The target is an ArsR family transcriptional regulator from Planctomycetia: MTAAMSQPSEPSDVPGVDACASYLKALADPHRLQIIRALQQGAMSVSDIALLLELEIANASHHLRVLYHAQIVTTHKEGKFVYYDLNPAFLKSKAASSFDFGCCKFDLRNLE

The starting design is a 63-residue minibinder: NKYKEELKEILKIIRALEKSGDDDEEAIEDLRKKFRKLIKENYKRARAEGGDEEEEEEEEEEN

Predicted complex (target, then binder):
């Protein structure tokens, strides 16, 4: 629809206030920031994330669901296995050290 | 757990390179490839050993 614009969620467009707030809320947790930093290096299952961050599986799964609902991560299956990966819409390049939500950029290089 | 230790070591090196301000993107990408390879190898090994442990992940993630 021409009046509605067919691309409200394009990475290069500035999101609305609600979408921007949603992204920021999803990032406002130390574990979720650590999960994002790990996923920058490659897609991982919940078990891998839980092992790496020393979290219980249920806790890691909860954090991943929050990130997924905010569209910060995506999933894909290989057989019966589900992997989480960063949503490529927010990455300018595969070597990028920052997320670009349109409304803001988040530099991950200085996060522990 | 050797797998966990290797992953942590790679992340430590990547973080150190990023923190130093040395923007050696090629070195960081090489380490990322190593990180992804370890994850993929661990996944294949678990699958070959009758890996049904991912079913807990599928229940929570809705396969």
């Amino acid at each position: 629809m021409t009046a509605a614009m067919s691309q409200p969620s394009e990475p290069s467009d500035v999101p609305g206030v609600d979408a921007c707030a949603s992204y920021l809320k999803a990032l406002a947790d130390p574990h979720r920031l650590q999960i994002i930093r790990a996923l920058q290096q490659g897609a991982m299952s919940v078990s891998d994330i839980a092992l790496l961050l020393e979290l219980e599986i249920a806790n890691a799964s909860h954090h991943l669901r929050v990130l997924y609902h905010a569209q910060i991560v995506t999933t894909h299956k290989e057989g019966k296995f589900v992997y989480y990966d960063l949503n490529p819409a927010f990455l300018k390049s595969k070597a990028a050290s920052s997320f670009d939500f349109g409304c803001c950029k988040f530099d991950l290089r200085n996060l522990e | 757990n050797k797998y966990k230790e290797e992953l942590k070591e790679i992340l430590k090196i990547i973080r150190a390179l990023e923190k130093s301000g040395d923007d050696d993107e090629e070195a960081i990408e090489d380490l990322r490839k190593k990180f992804r390879k370890l994850i993929k190898e661990n996944y294949k090994r678990a699958r070959a050993e009758g890996g049904d442990e991912e079913e807990e992940e599928e229940e929570e993630e809705e396969n």

The site combines exposed hydrophobic side chains with polar neighbours. The binder's first helix lies against target Leu51, Leu52 and Glu54, its second runs across Met44 toward Phe81, and both meet Gln41. An acidic third helix makes sparser contact.

All structures and effects here are computed, and none has been confirmed by experiment. Each mutant is built on and compared with the parent, the best design so far.

## Mutant 1: Y3L, E29Q, E58I

This mutant is predicted to associate less readily than the parent. Binder Tyr3 normally hydrogen-bonds to target Asp48 and rests on Leu51, while the two glutamates hardly engage. No reliable pose emerges to show which substitution is responsible, and all are dropped.

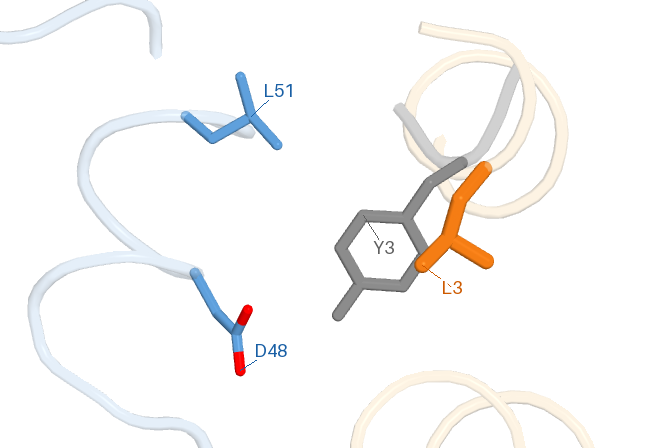
Y3L overlaid on the parent's pose near target Asp48 and Leu51, with the old side chain gray, the new orange and target residues blue. Only one of the repeated predictions is pictured each time, with dashes for its possible hydrogen bonds; only those that persist from model to model count as bonds in the text.

## Mutant 2: F35N, N63L

F35N with N63L seems, in the model, to strongly disfavor complex formation and is discarded. The mutant cannot be placed with confidence. In the parent, Phe35 lies against target Gln41 and Met44 while binder Asn63 is free, so losing the aromatic ring is the likelier cause.

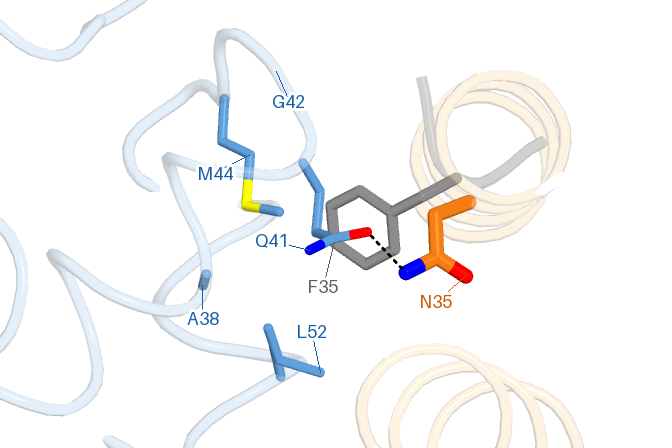
F35N near target Gln41, Met44 and Leu52.

## Mutant 3: E62L

E62L is classed as preserving predicted affinity. Leucine lets the binder's free tail reach target Thr75 and Tyr84, but this packing, accompanied by contact changes elsewhere, brings no clear benefit. The parent stays.

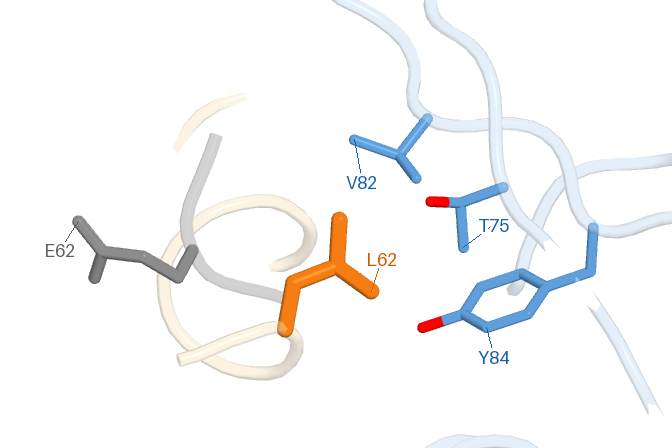
E62L beside target Thr75, Val82 and Tyr84.

## Mutant 4: Y43M

Given Y43M, the model expects improved binding. In the second helix, tyrosine hydrogen-bonds to the backbone of target Glu78 and touches Phe81. Methionine gives up that bond but contacts both Phe81 and Tyr83, suggesting that a flexible nonpolar chain fits this aromatic patch better. Y43M is carried forward.

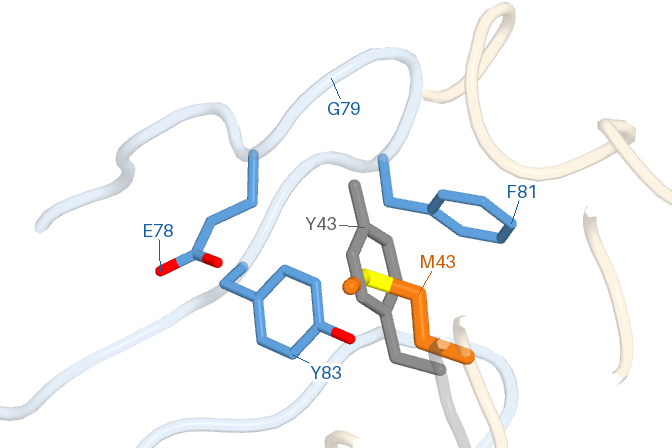
Y43M beside target Glu78, Phe81 and Tyr83.

## Mutant 5: E25D, D52H

With E25D and D52H, the binder is expected to track the parent closely. Binder Glu25 only brushes target Ala95, and neither new side chain finds a lasting partner. The pose shifts, but both positions look peripheral, and neither substitution is kept.

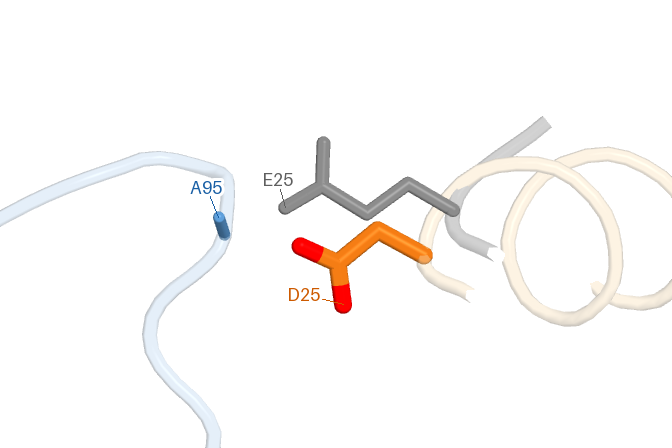
E25D near target Ala95.

## Mutant 6: N63Q

The binding prediction for N63Q is essentially no change. Although the pose moves, neither amide at the binder's C-terminus holds on to the target. The parent stays.

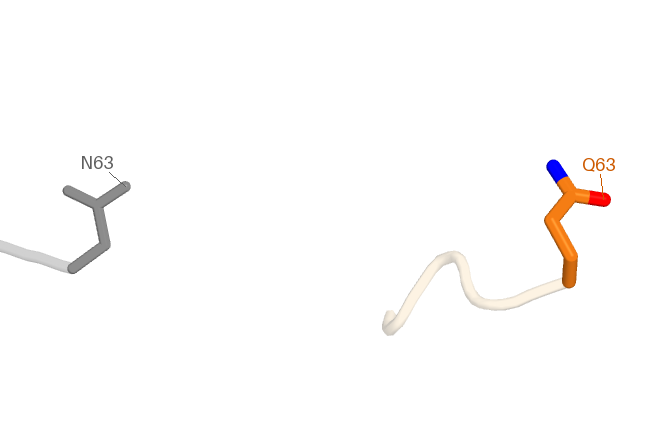
N63Q, with the parent overlaid on the new pose and no target residue close enough to draw.

## Mutant 7: E18K, F35Y, M43F

This mutant is predicted to associate far less readily and is dropped. It has no dependable pose, and each substitution is suspect. Lysine brings positive charge toward target Arg109, tyrosine adds a hydroxyl near Gln41 and Met44, and phenylalanine puts a rigid ring against Phe81 and Tyr83.

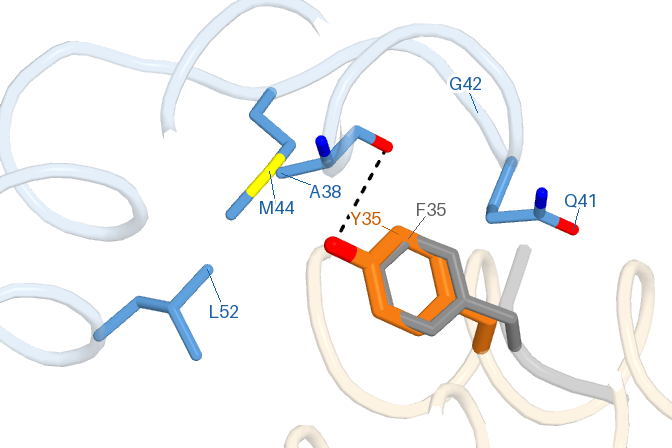
F35Y near target Gln41, Met44 and Leu52.

## Mutant 8: L11Y, A46R

L11Y with A46R seems to favor the modelled complex. Binder Tyr11 keeps leucine's contacts with target Gln41 and Leu52 and extends to Ala38, while binder Arg46 grazes target Ser47 and Phe81. Binder Glu18 also gains a hydrogen bond to target Gln41. The larger ring may fill the site better, though the substitutions are not separated. Both join the parent.

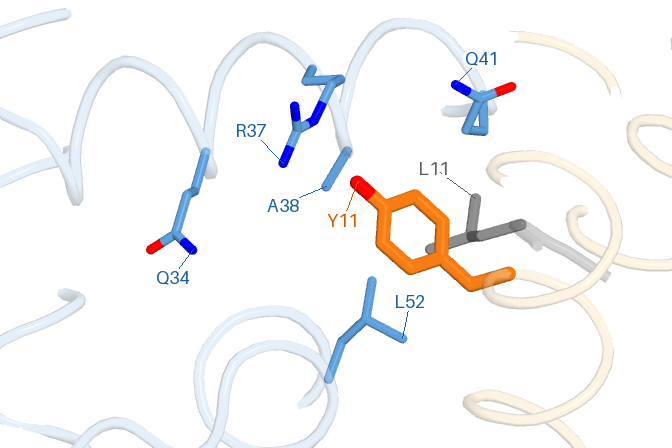
L11Y among target Ala38, Gln41 and Leu52.

## Mutant 9: Y3F, E59Q, E60D

This mutant is computed to be affinity-preserving. Binder Phe3 still rests on target Leu51 but cannot hydrogen-bond to Asp48, suggesting that the hydroxyl is dispensable. The third-helix substitutions make little or no contact. None is kept.

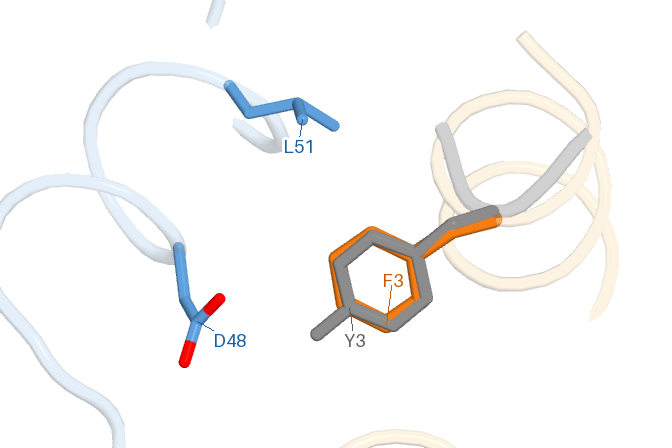
Y3F beside target Asp48 and Leu51.

## Mutant 10: D23M, R32K, F35L

Given these substitutions, the model expects greatly diminished binding. Binder Leu35 retains target Gln41 but loses Met44 and Leu52. Binder Lys32 lacks arginine's hydrogen bond to target Gln41, position 23 remains free, and the pose shifts. Leucine may be too small to span the hydrophobic patch, though the lost bond could also matter. The parent stands.

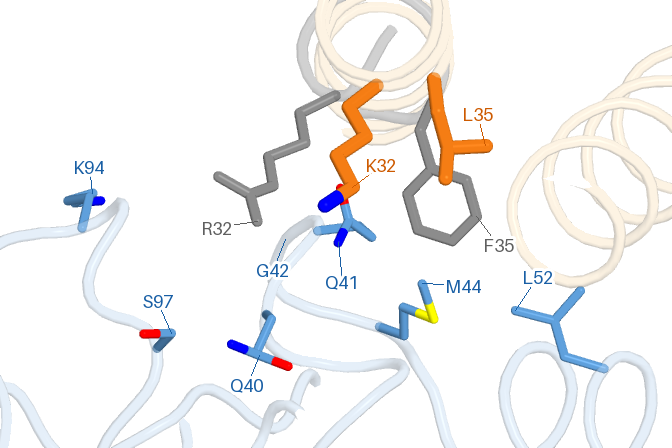
F35L and R32K near target Gln41, Met44 and Leu52.

## Mutant 11: R32Q

With R32Q, predicted binding stays close to the parent's. Glutamine preserves the hydrogen bond to target Gln41 despite less packing and a shifted pose, so positive charge appears unnecessary here. The binder keeps Arg32.

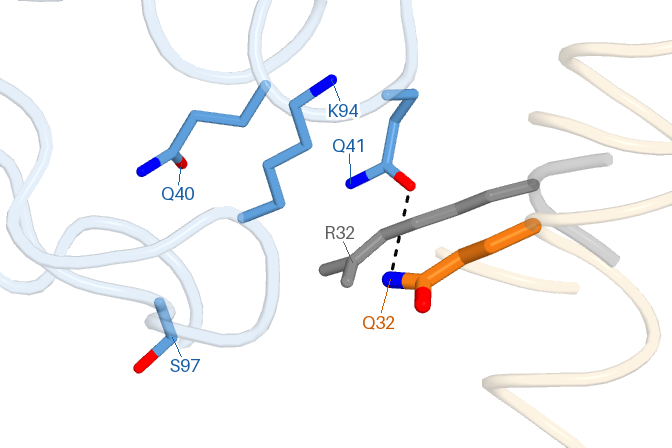
R32Q near target Gln40, Gln41 and Lys94.

## Mutant 12: E60Q

The computed binding call for E60Q is no real change. Neither side chain steadily engages the target from this third-helix position, which probably explains why removing the charge matters little. It is not retained.

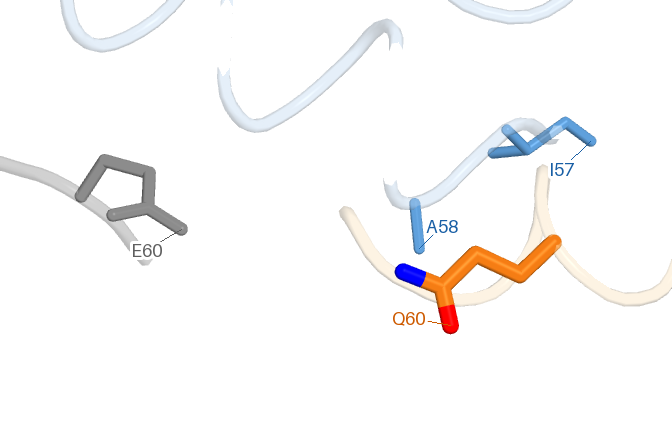
E60Q near target Ile57 and Ala58, with the parent overlaid on the new pose.

## Mutant 13: I14R, E29Y

This mutant is predicted to associate much less readily and is discarded. Binder Ile14 only skims target Gln41, whereas arginine hydrogen-bonds to it. However, binder Glu18, Arg32 and Arg36 all lose their hydrogen bonds to that residue. Since binder Tyr29 makes no steady contact, the likely explanation is that arginine displaces an established network.

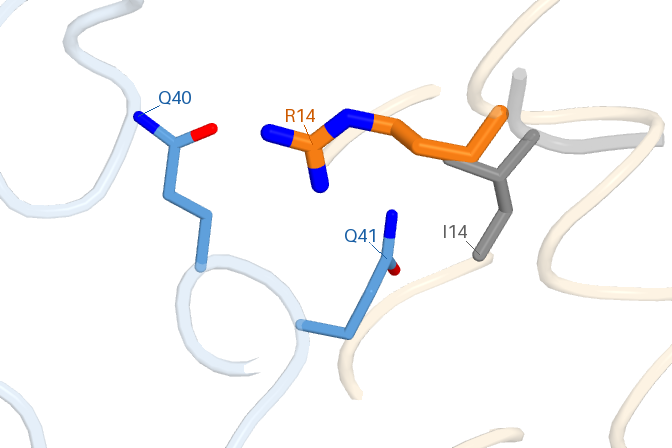
I14R beside target Gln40 and Gln41.

## Mutant 14: L7A

L7A seems to disfavor the predicted complex. Alanine scarcely reaches target Leu52, and neighbouring binder Lys8 loses its packing against target Leu52 and Glu54. The first helix apparently needs hydrophobic bulk here, so leucine stays.

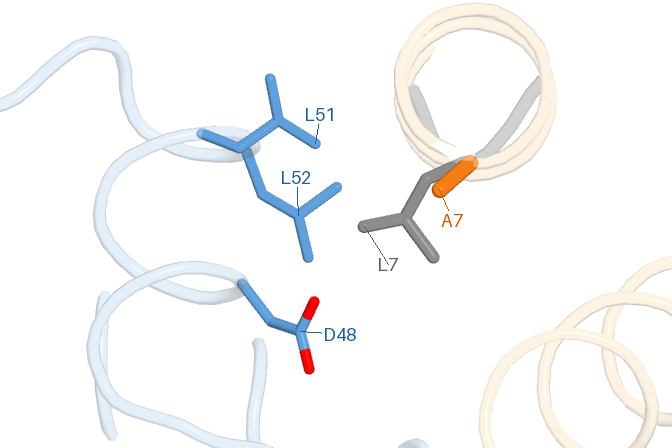
L7A near target Asp48, Leu51 and Leu52.

## Mutant 15: Y11P

Y11P is classed as sharply lowering predicted affinity. Proline loses target Ala38 and Gln41 and only grazes Leu52, which also loses contact with binder Phe35. Besides removing the aromatic ring, proline lacks a backbone NH and may distort the first helix. Tyrosine stays.

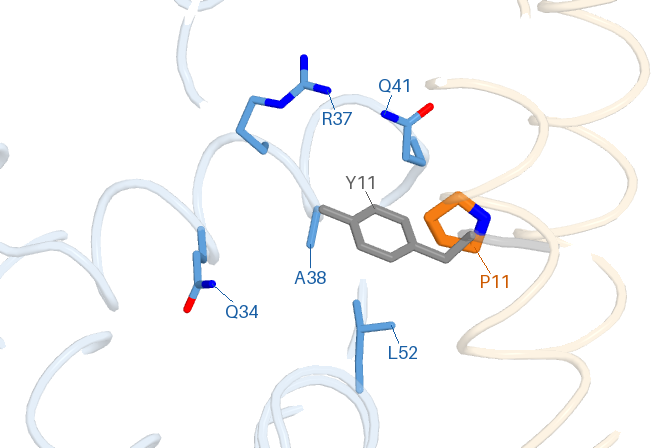
Y11P among target Ala38, Gln41 and Leu52.

## Mutant 16: K8M, E55D, E62L

Given these substitutions, binding is expected to improve. Binder Met8 keeps packing against target Leu52 and Glu54, giving up Leu51 and the salt bridge, while binder Lys4 now pairs with that glutamate. Binder Asp55 newly contacts target Lys80 and hydrogen-bonds to the Phe81 backbone, and binder Leu62 settles on target Tyr68 and Thr75. E62L alone is neutral in an earlier parent, and the gain cannot be assigned to one substitution. All three are carried forward.

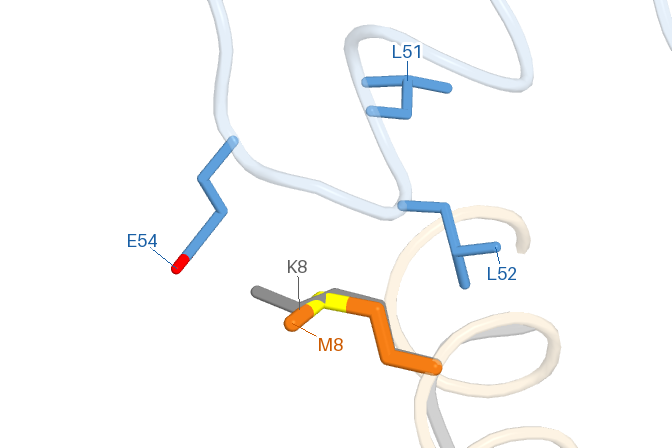
K8M beside target Leu51, Leu52 and Glu54.

## Mutant 17: D52E, E59A, E61R

With these substitutions, the binder is predicted to roughly match the parent. Binder Arg61 hydrogen-bonds to target Ser61 but approaches the like charge of Arg65, effects that may cancel. The other two make only glancing contacts. None is kept.

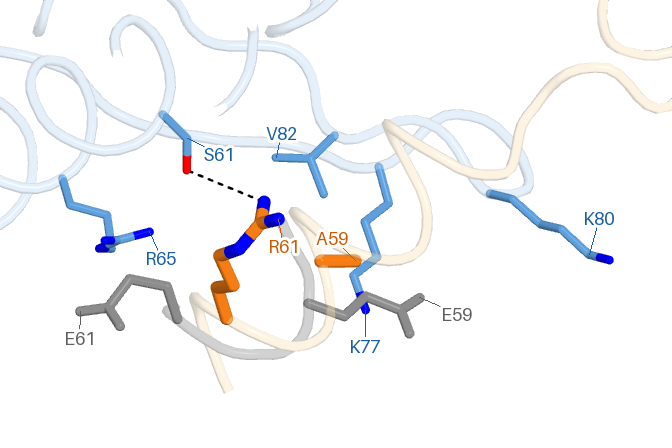
E61R and E59A near target Ser61, Arg65, Lys77 and Val82.

## Mutant 18: D55T

The binding prediction for D55T is no appreciable change. Threonine loses aspartate's contacts with target Lys80 and Phe81, including the backbone hydrogen bond, so these seem to contribute little. The parent stays.

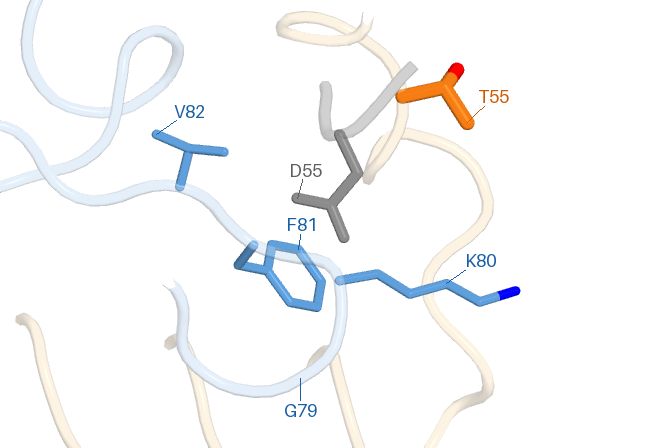
D55T near target Lys80 and Phe81.

## The resulting design

The best design is mutant 16, which carries K8M, L11Y, Y43M, A46R, E55D and E62L. It has a confidently modelled interface and is predicted to bind far better than the start.

Its sequence is: NKYKEELMEIYKIIRALEKSGDDDEEAIEDLRKKFRKLIKENMKRRRAEGGDEEDEEEEEELN

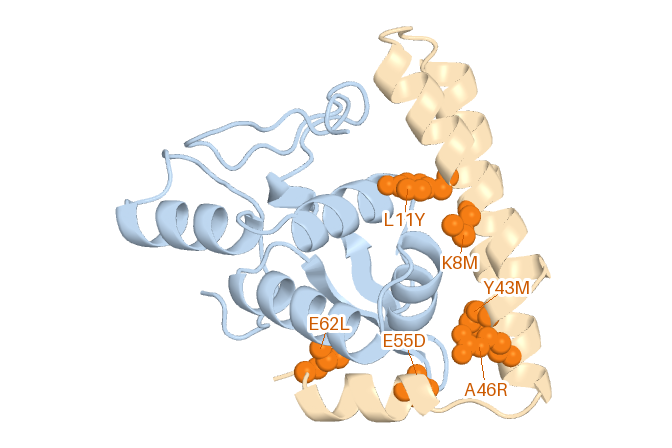
The final complex, with the target pale blue, the binder pale orange and side chains that differ from the start as orange spheres.

The predictions favor a binder that covers target Met44 and Leu52 with bulky, largely nonpolar side chains, here binder Leu7, Tyr11 and Phe35. Alanine at 7 and proline at 11 each hurt alone. Every mutant replacing Phe35 fares far worse, although each also carries other substitutions. Against target Phe81 and Tyr83, methionine is preferred to tyrosine at binder position 43.

Target Gln41 appears to be the polar anchor, held by binder Arg32 and, through its backbone, by binder Arg36. Position 32 seems to need a hydrogen-bonding side chain, and glutamine suffices. Binder position 3 accepts either tyrosine or phenylalanine, and the third helix and tail tolerate varied chemistry, though added contacts there often bring nothing. Above all, the predictions argue against thinning the hydrophobic contacts, interrupting the first helix, or crowding target Gln41 with a long charged side chain from binder position 14.